Student: The target is chloroplastic NAD(P)H-quinone oxidoreductase subunit I, from Eubacteriales, and the binder is an antibody Fv.

Target: MVRVTENTQVIVNHDWCKKCGVCIAFCPKKVLESDELGRVVVARPEECIACRICERLCPDFAINIEVSKDE

Starting design: VH: QVQLVQSGAEVKKPGSSVKVSCKASGGTSDYYTFHWVRQAPGQGLEYLGYIIDFIDFINYNEKFKGRVTITADKSTSTAYMELSSLRSEDTAVYYCARESEDLAQAGIEYWGQGTMVTVSS VL: DVVMTQSPLSLPVTLGQPASISCRSSQSVQNPFGNTYLYWFQQRPGQSPRRLIYKVSNRTSGVPDRFSGSGSGTDFTLKISRVEAEDVGVYYCMQELGLRYTFGQGTKLEIK

How does it sit?

Tutor: The structures are computed, and each change in binding is a model's judgment, not a measurement. Binder residues carry HC or LC, for heavy or light chain, numbered sequentially along each; the others are the target's.

The heavy-chain loops cover a hydrophobic patch including Phe26, Pro28, Ile49 and Ile53. CDR-L1 lies against Trp16, Phe61 and the strand bearing Asn64 and Glu66. HC Glu99 and LC Glu96 form salt bridges with Arg56, the latter also with Arg52.

Student: Take tyrosine in place of LC Phe33, which nestles among Ile11, Trp16 and Ala62 to Asn64, and asparagine in place of LC Leu99, which touches Arg56 and Leu57. Do they render the binder less effective?

Tutor: Yes, less effective in the prediction, so the start remains the incumbent. The model cannot place this variant reliably, leaving no contacts to explain why.

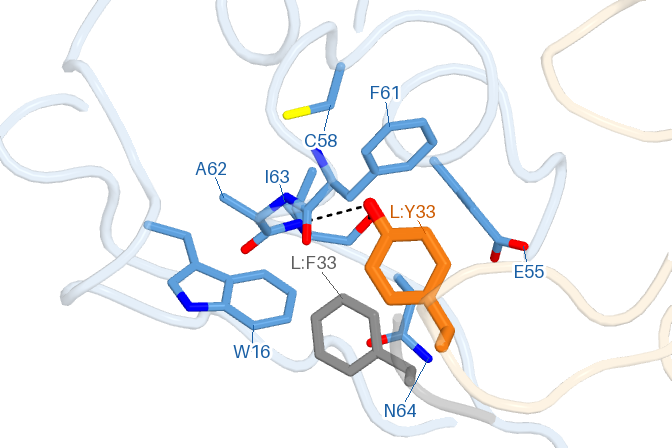
Tyrosine (orange) in place of LC Phe33 (gray), with target residues including Trp16, Phe61 and Asn64 in blue. Only one of the repeated predictions is pictured each time, with dashes for its possible hydrogen bonds; the text goes by what most predictions agree on, which may be fewer bonds.

Student: Does binding get worse or better with asparagine in place of LC Leu99 again, plus lysine in place of HC Leu103, which meets Arg3, Ala50 and Val67 from CDR-H3?

Tutor: Better, most likely, the model says, and this becomes the incumbent. The lysine keeps Ala50 and Val67, the asparagine keeps Arg56, and HC Tyr31 gains hydrogen bonds to the backbone of Ile49 to Cys51. Lysine's long carbon stem probably stands in for leucine, though neither edit can be credited alone.

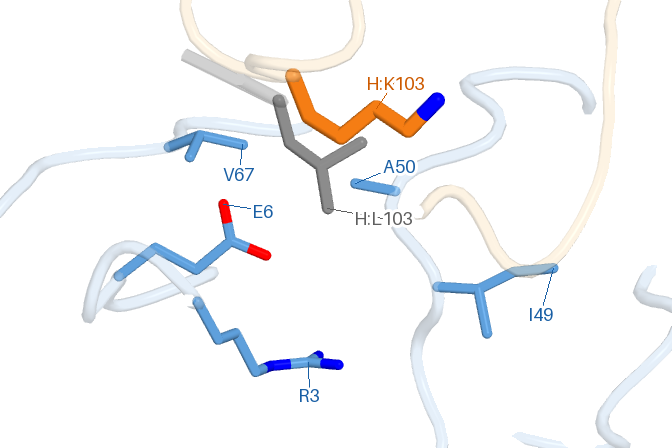
Lysine in place of HC Leu103, with Arg3, Ala50 and Val67.

Student: HC Tyr31 now holds that backbone, and LC Asn35 hydrogen-bonds to Glu66. With asparagine in place of the first and glutamine in place of the second, is binding tightened or loosened?

Tutor: Seemingly neither, as modelled, so the incumbent stays. HC Asn31 makes no lasting contact, but LC Gln35 bonds to Asn64 and the Ile65 backbone, and HC Asp30 pairs with Lys29. Gains may offset losses.

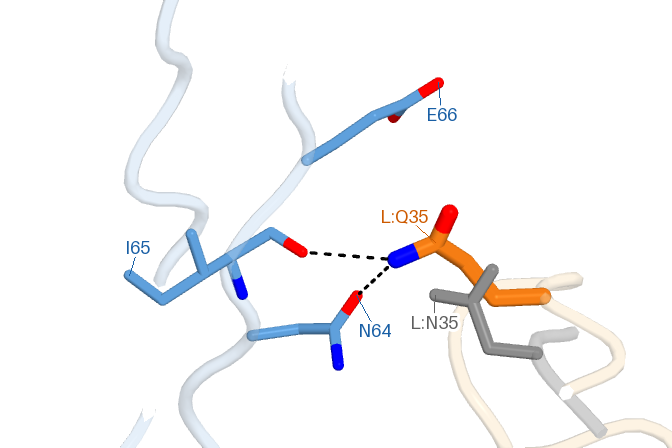
Glutamine in place of LC Asn35, with Asn64, Ile65 and Glu66.

Student: Along that same strand, do lysine in place of LC Phe33 and serine in place of LC Asn35 make the binder less effective?

Tutor: No; equally effective, by prediction, and neither is kept. The lysine touches only Trp16, while the serine bonds to Glu66 through backbone and side chain, and LC Tyr37 bonds to Arg52. These polar contacts perhaps compensate for lost packing.

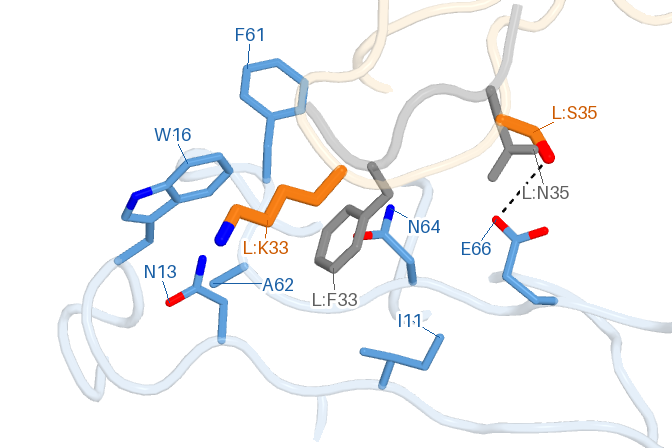
Lysine in place of LC Phe33 and serine in place of LC Asn35, with Trp16 and Glu66.

Student: Is binding worse or better with phenylalanine in place of the backbone-binding HC Tyr31, and methionine in place of LC Pro32, which rests on Trp16 and Phe61?

Tutor: Most likely worse, as computed. Methionine keeps both partners. Phenylalanine touches Pro28 and Ile49 but has no hydroxyl for the backbone bonds. That loss, or the loss of proline's rigidity, could be responsible.

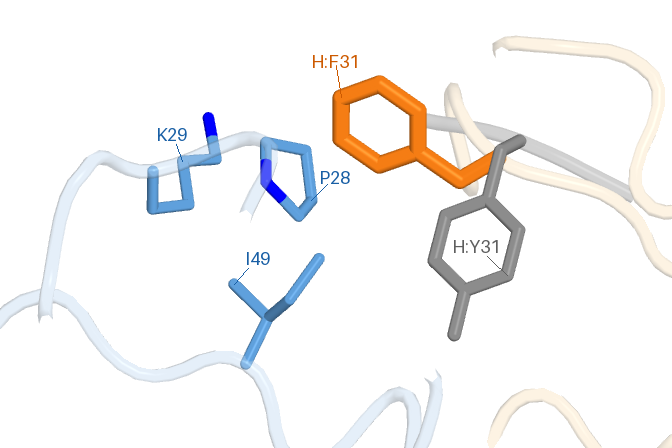
Phenylalanine in place of HC Tyr31, with Pro28, Lys29 and Ile49, the old binder overlaid on the new pose.

Student: With isoleucine in place of LC Phe33, beside Trp16, and threonine in place of LC Leu97, which touches Phe61, is binding tightened or loosened?

Tutor: Loosened, by the look of the prediction. Isoleucine reaches Ile11, Asn64 and Glu66 but misses Trp16, and threonine lets go of Phe61. Poorer coverage of these aromatic residues is a plausible cause.

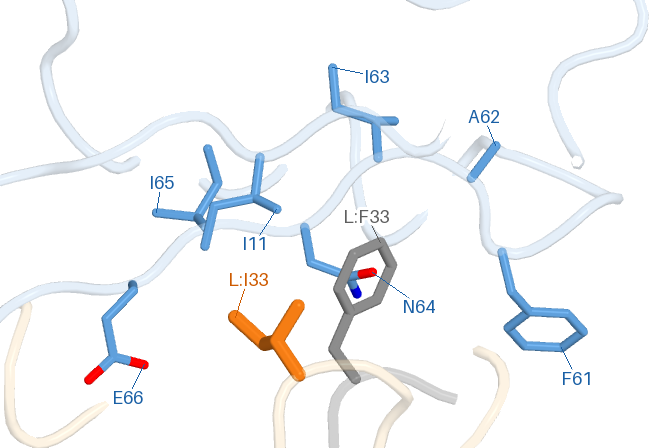
Isoleucine in place of LC Phe33, with Ile11, Asn64 and Glu66.

Student: In CDR-H2, HC Ile55 touches Pro28 and Ile53. Does valine in its place, with tyrosine in place of LC Phe33 against the strand, render the binder less effective?

Tutor: Yes, far less, the model predicts. Valine retains only Pro28. Tyrosine bonds to the Phe61 backbone but leaves Ile11 and Ala62, so accommodating its hydroxyl may pull the ring from its seat.

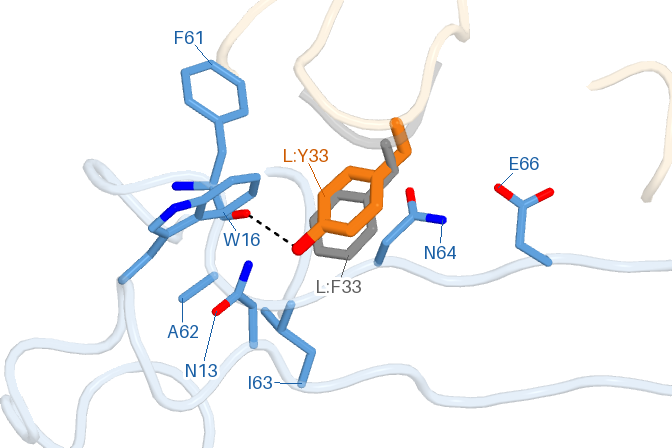
Tyrosine in place of LC Phe33, with Trp16, Phe61 and Ile63.

Student: What about tyrosine in place of LC Pro32, on Trp16 and Phe61, and arginine in place of LC Asn35, the partner of Glu66? Worse or better?

Tutor: Far worse is the expectation, despite a salt bridge from the arginine to Glu66. Tyrosine still meets both aromatics, but LC Leu97 loses Phe61, suggesting that the bulk disturbs neighbouring packing.

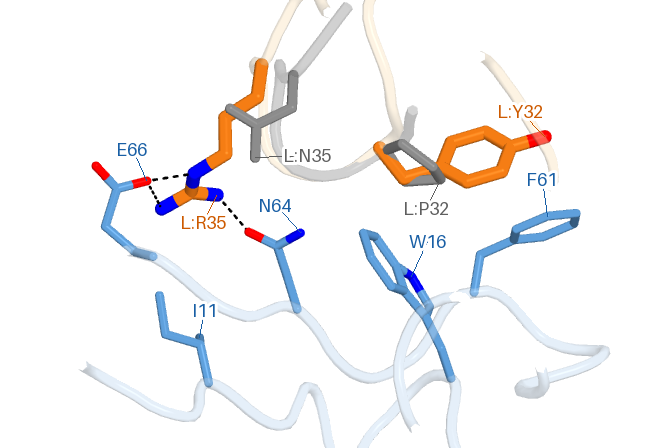
Arginine in place of LC Asn35 and tyrosine in place of LC Pro32, with Trp16, Phe61 and Glu66.

Student: LC Tyr37 lies against Arg52 and hydrogen-bonds to Glu55. With phenylalanine in its place, and serine in place of LC Pro32 on the aromatic pair, is binding tightened or loosened?

Tutor: Greatly loosened, going by the model, which finds no dependable pose. Removing the hydroxyl while making the loop more flexible might explain it, but there are no contacts to confirm that.

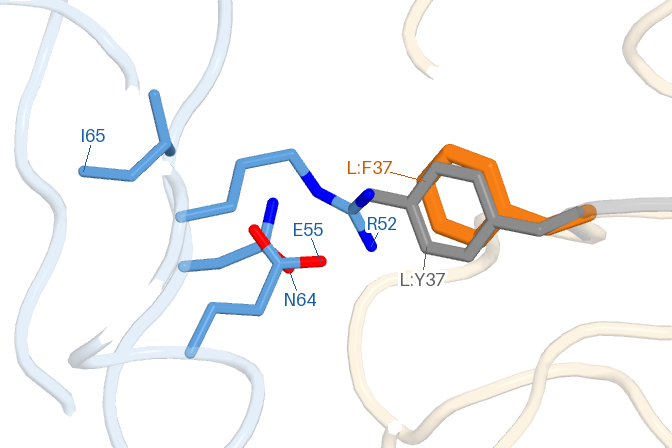
Phenylalanine in place of LC Tyr37, with Arg52 and Glu55, the variant overlaid on the earlier design's pose.

Student: At those same contacts, do tyrosine in place of LC Pro32 and asparagine in place of LC Tyr37 make the binder less effective?

Tutor: Yes, predicted binding falls sharply. Tyrosine keeps Trp16 and Phe61, but asparagine seems too short to reach the target, and LC Glu96 loses its bridge to Arg56. Either edit could be disrupting this region.

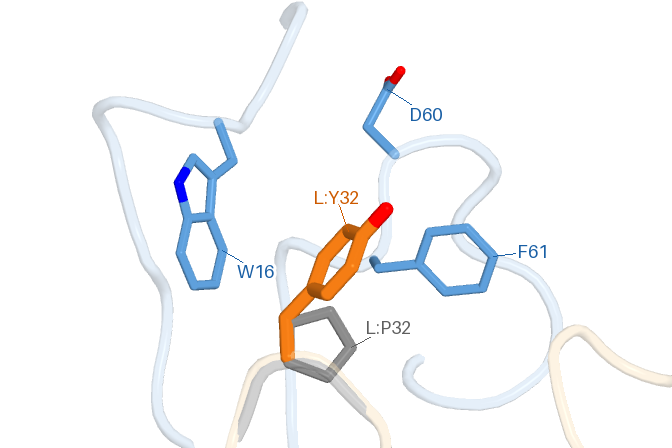
Tyrosine in place of LC Pro32, with Trp16, Asp60 and Phe61.

Student: Does binding get worse or better with tryptophan in place of LC Phe33, by Ile11 and Trp16, and tyrosine in place of LC Glu96, which pairs with Arg52 and Arg56?

Tutor: Most likely neither, in the model, so the incumbent stands. Tryptophan keeps the old contacts, adding Asn13 and a bond to the Phe61 backbone, while tyrosine only grazes the arginines. The larger ring may make up for the lost salt bridges.

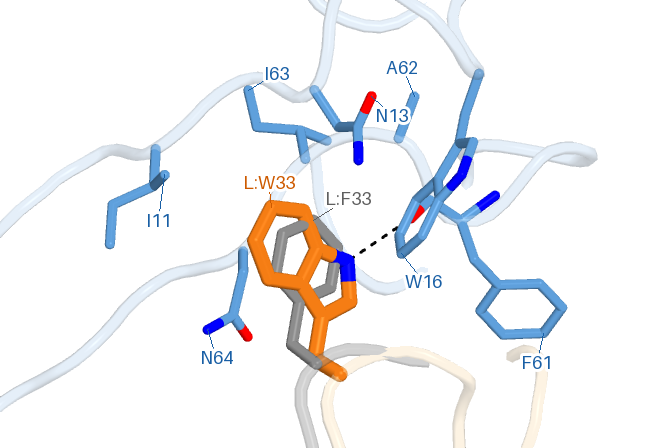
Tryptophan in place of LC Phe33, with Asn13, Trp16 and Phe61.

Student: HC Asp102 pairs with Lys69 but sits near the similarly charged Glu6. With threonine in its place, and tyrosine in place of LC Asn35 at Glu66, is binding tightened or loosened?

Tutor: Loosened, as modelled. Tyrosine still bonds to Glu66, but threonine holds nothing, and HC Tyr31 loses its backbone bonds. Those losses probably outweigh any relief from repulsion.

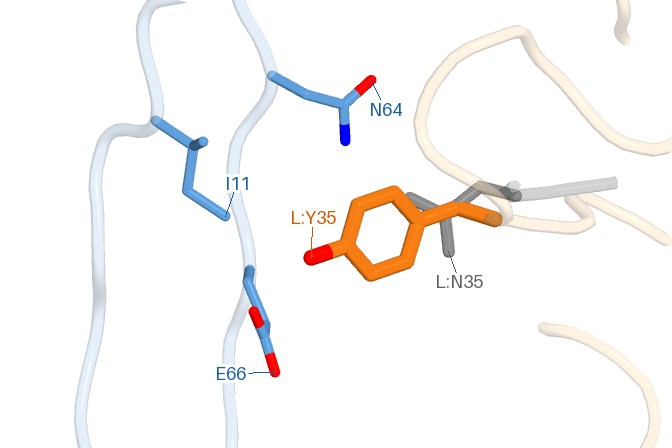
Tyrosine in place of LC Asn35, with Ile11, Asn64 and Glu66.

Student: Do isoleucine in place of LC Pro32 and tryptophan in place of LC Phe33, both neighbours of Trp16, render the binder less effective?

Tutor: Yes, much less, by prediction. Tryptophan makes the same contacts as before, but isoleucine misses Phe61, and the HC Tyr31 backbone bonds vanish. Since tryptophan is tolerated in another pairing, suspicion falls on replacing the proline.

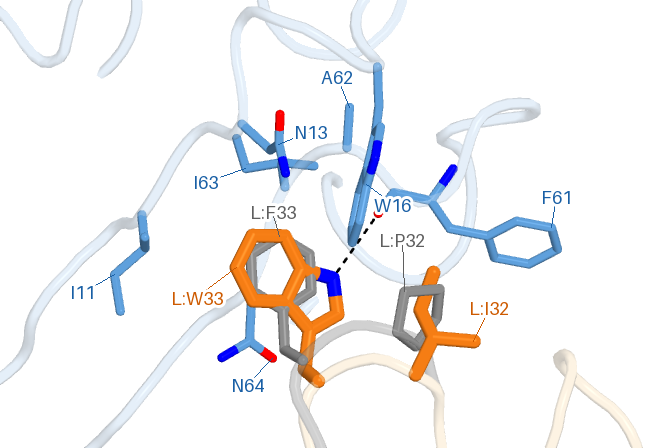
Tryptophan in place of LC Phe33 and isoleucine in place of LC Pro32, with Trp16 and Phe61.

Student: Is binding worse or better with valine in place of HC Ile55, on Pro28 and Ile53, and phenylalanine in place of LC Tyr101, which hydrogen-bonds to Arg56?

Tutor: Better, most likely, as computed, and both edits join the incumbent. Valine touches just Pro28 and phenylalanine hardly meets Arg56, so the contacts don't explain the gain. Valine's presence here does suggest that LC Tyr33 is the liability in their earlier pairing.

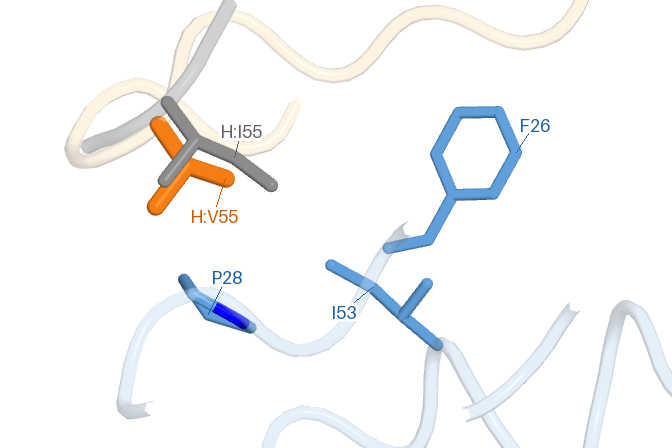
Valine in place of HC Ile55, with Phe26, Pro28 and Ile53.

Student: With phenylalanine in place of HC Ala104, which touches Val67, and glutamate in place of LC Pro32, on Trp16 and Phe61, is binding tightened or loosened?

Tutor: Loosened, the prediction suggests. Phenylalanine spreads across Glu6 and Val67 to Lys69, while HC Asp102 loses its salt bridge. Glutamate keeps proline's partners, but a flexible, charged residue probably suits them poorly.

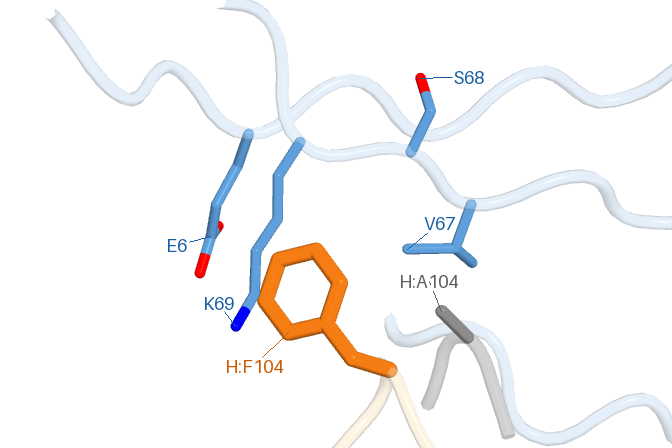
Phenylalanine in place of HC Ala104, with Glu6, Val67 and Lys69.

Student: Consider alanine in place of HC Ile52, which touches Ile53, and aspartate in place of LC Thr60, a CDR-L2 residue without a regular target partner. Is the binder less effective?

Tutor: No, more effective in the model, making this the incumbent. Alanine keeps Ile53, HC Phe54 gains Cys51 and Ile53, and HC Lys103 bonds to the Cys48 backbone. The smaller side chain may let the nearby ring settle in. The aspartate has no steady contact, though it could still contribute.

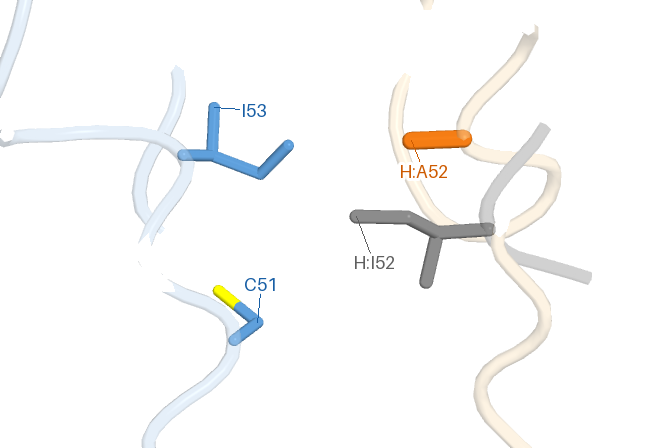
Alanine in place of HC Ile52, with Cys51 and Ile53.

Student: Which design comes out best overall?

Tutor: This incumbent, predicted to bind far better than the start, with a confidently modelled interface. It carries HC Ala52, HC Val55, HC Lys103, LC Asp60, LC Asn99 and LC Phe101.

Final design: VH: QVQLVQSGAEVKKPGSSVKVSCKASGGTSDYYTFHWVRQAPGQGLEYLGYIADFVDFINYNEKFKGRVTITADKSTSTAYMELSSLRSEDTAVYYCARESEDKAQAGIEYWGQGTMVTVSS VL: DVVMTQSPLSLPVTLGQPASISCRSSQSVQNPFGNTYLYWFQQRPGQSPRRLIYKVSNRDSGVPDRFSGSGSGTDFTLKISRVEAEDVGVYYCMQELGNRFTFGQGTKLEIK

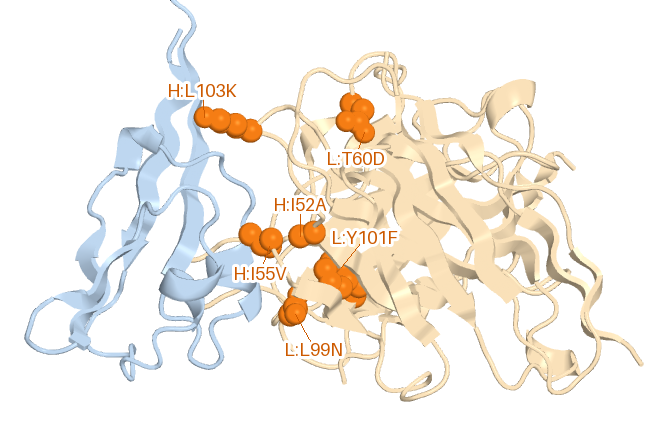
The final complex, target pale blue and binder pale orange, with side chains that differ from the start as orange spheres.

Student: So what does this target want from a binder?

Tutor: The predictions favor hydrophobic cover for Trp16 and Phe61, supplied by LC Pro32, LC Phe33 and LC Leu97. At LC position 33, variants with tryptophan or lysine only hold level. Around Arg52, Glu55 and Arg56, the best design keeps the acidic HC Glu99 and LC Glu96 and the hydroxyl of LC Tyr37, while the small, polar LC Asn35 serves Glu66.

Over Phe26, Pro28 and Ile53, the predictions favor compact HC Ala52 and HC Val55 beside aromatic HC Phe54 and HC Phe57. In CDR-H3, they favor an acid facing Lys69, then lysine and alanine against Val67.

They disfavor replacing LC Pro32 above all, along with replacing LC Tyr37, putting tyrosine or isoleucine at LC position 33, or putting arginine or tyrosine at LC position 35. Because every variant pairs its edits, each single-position preference remains an inference.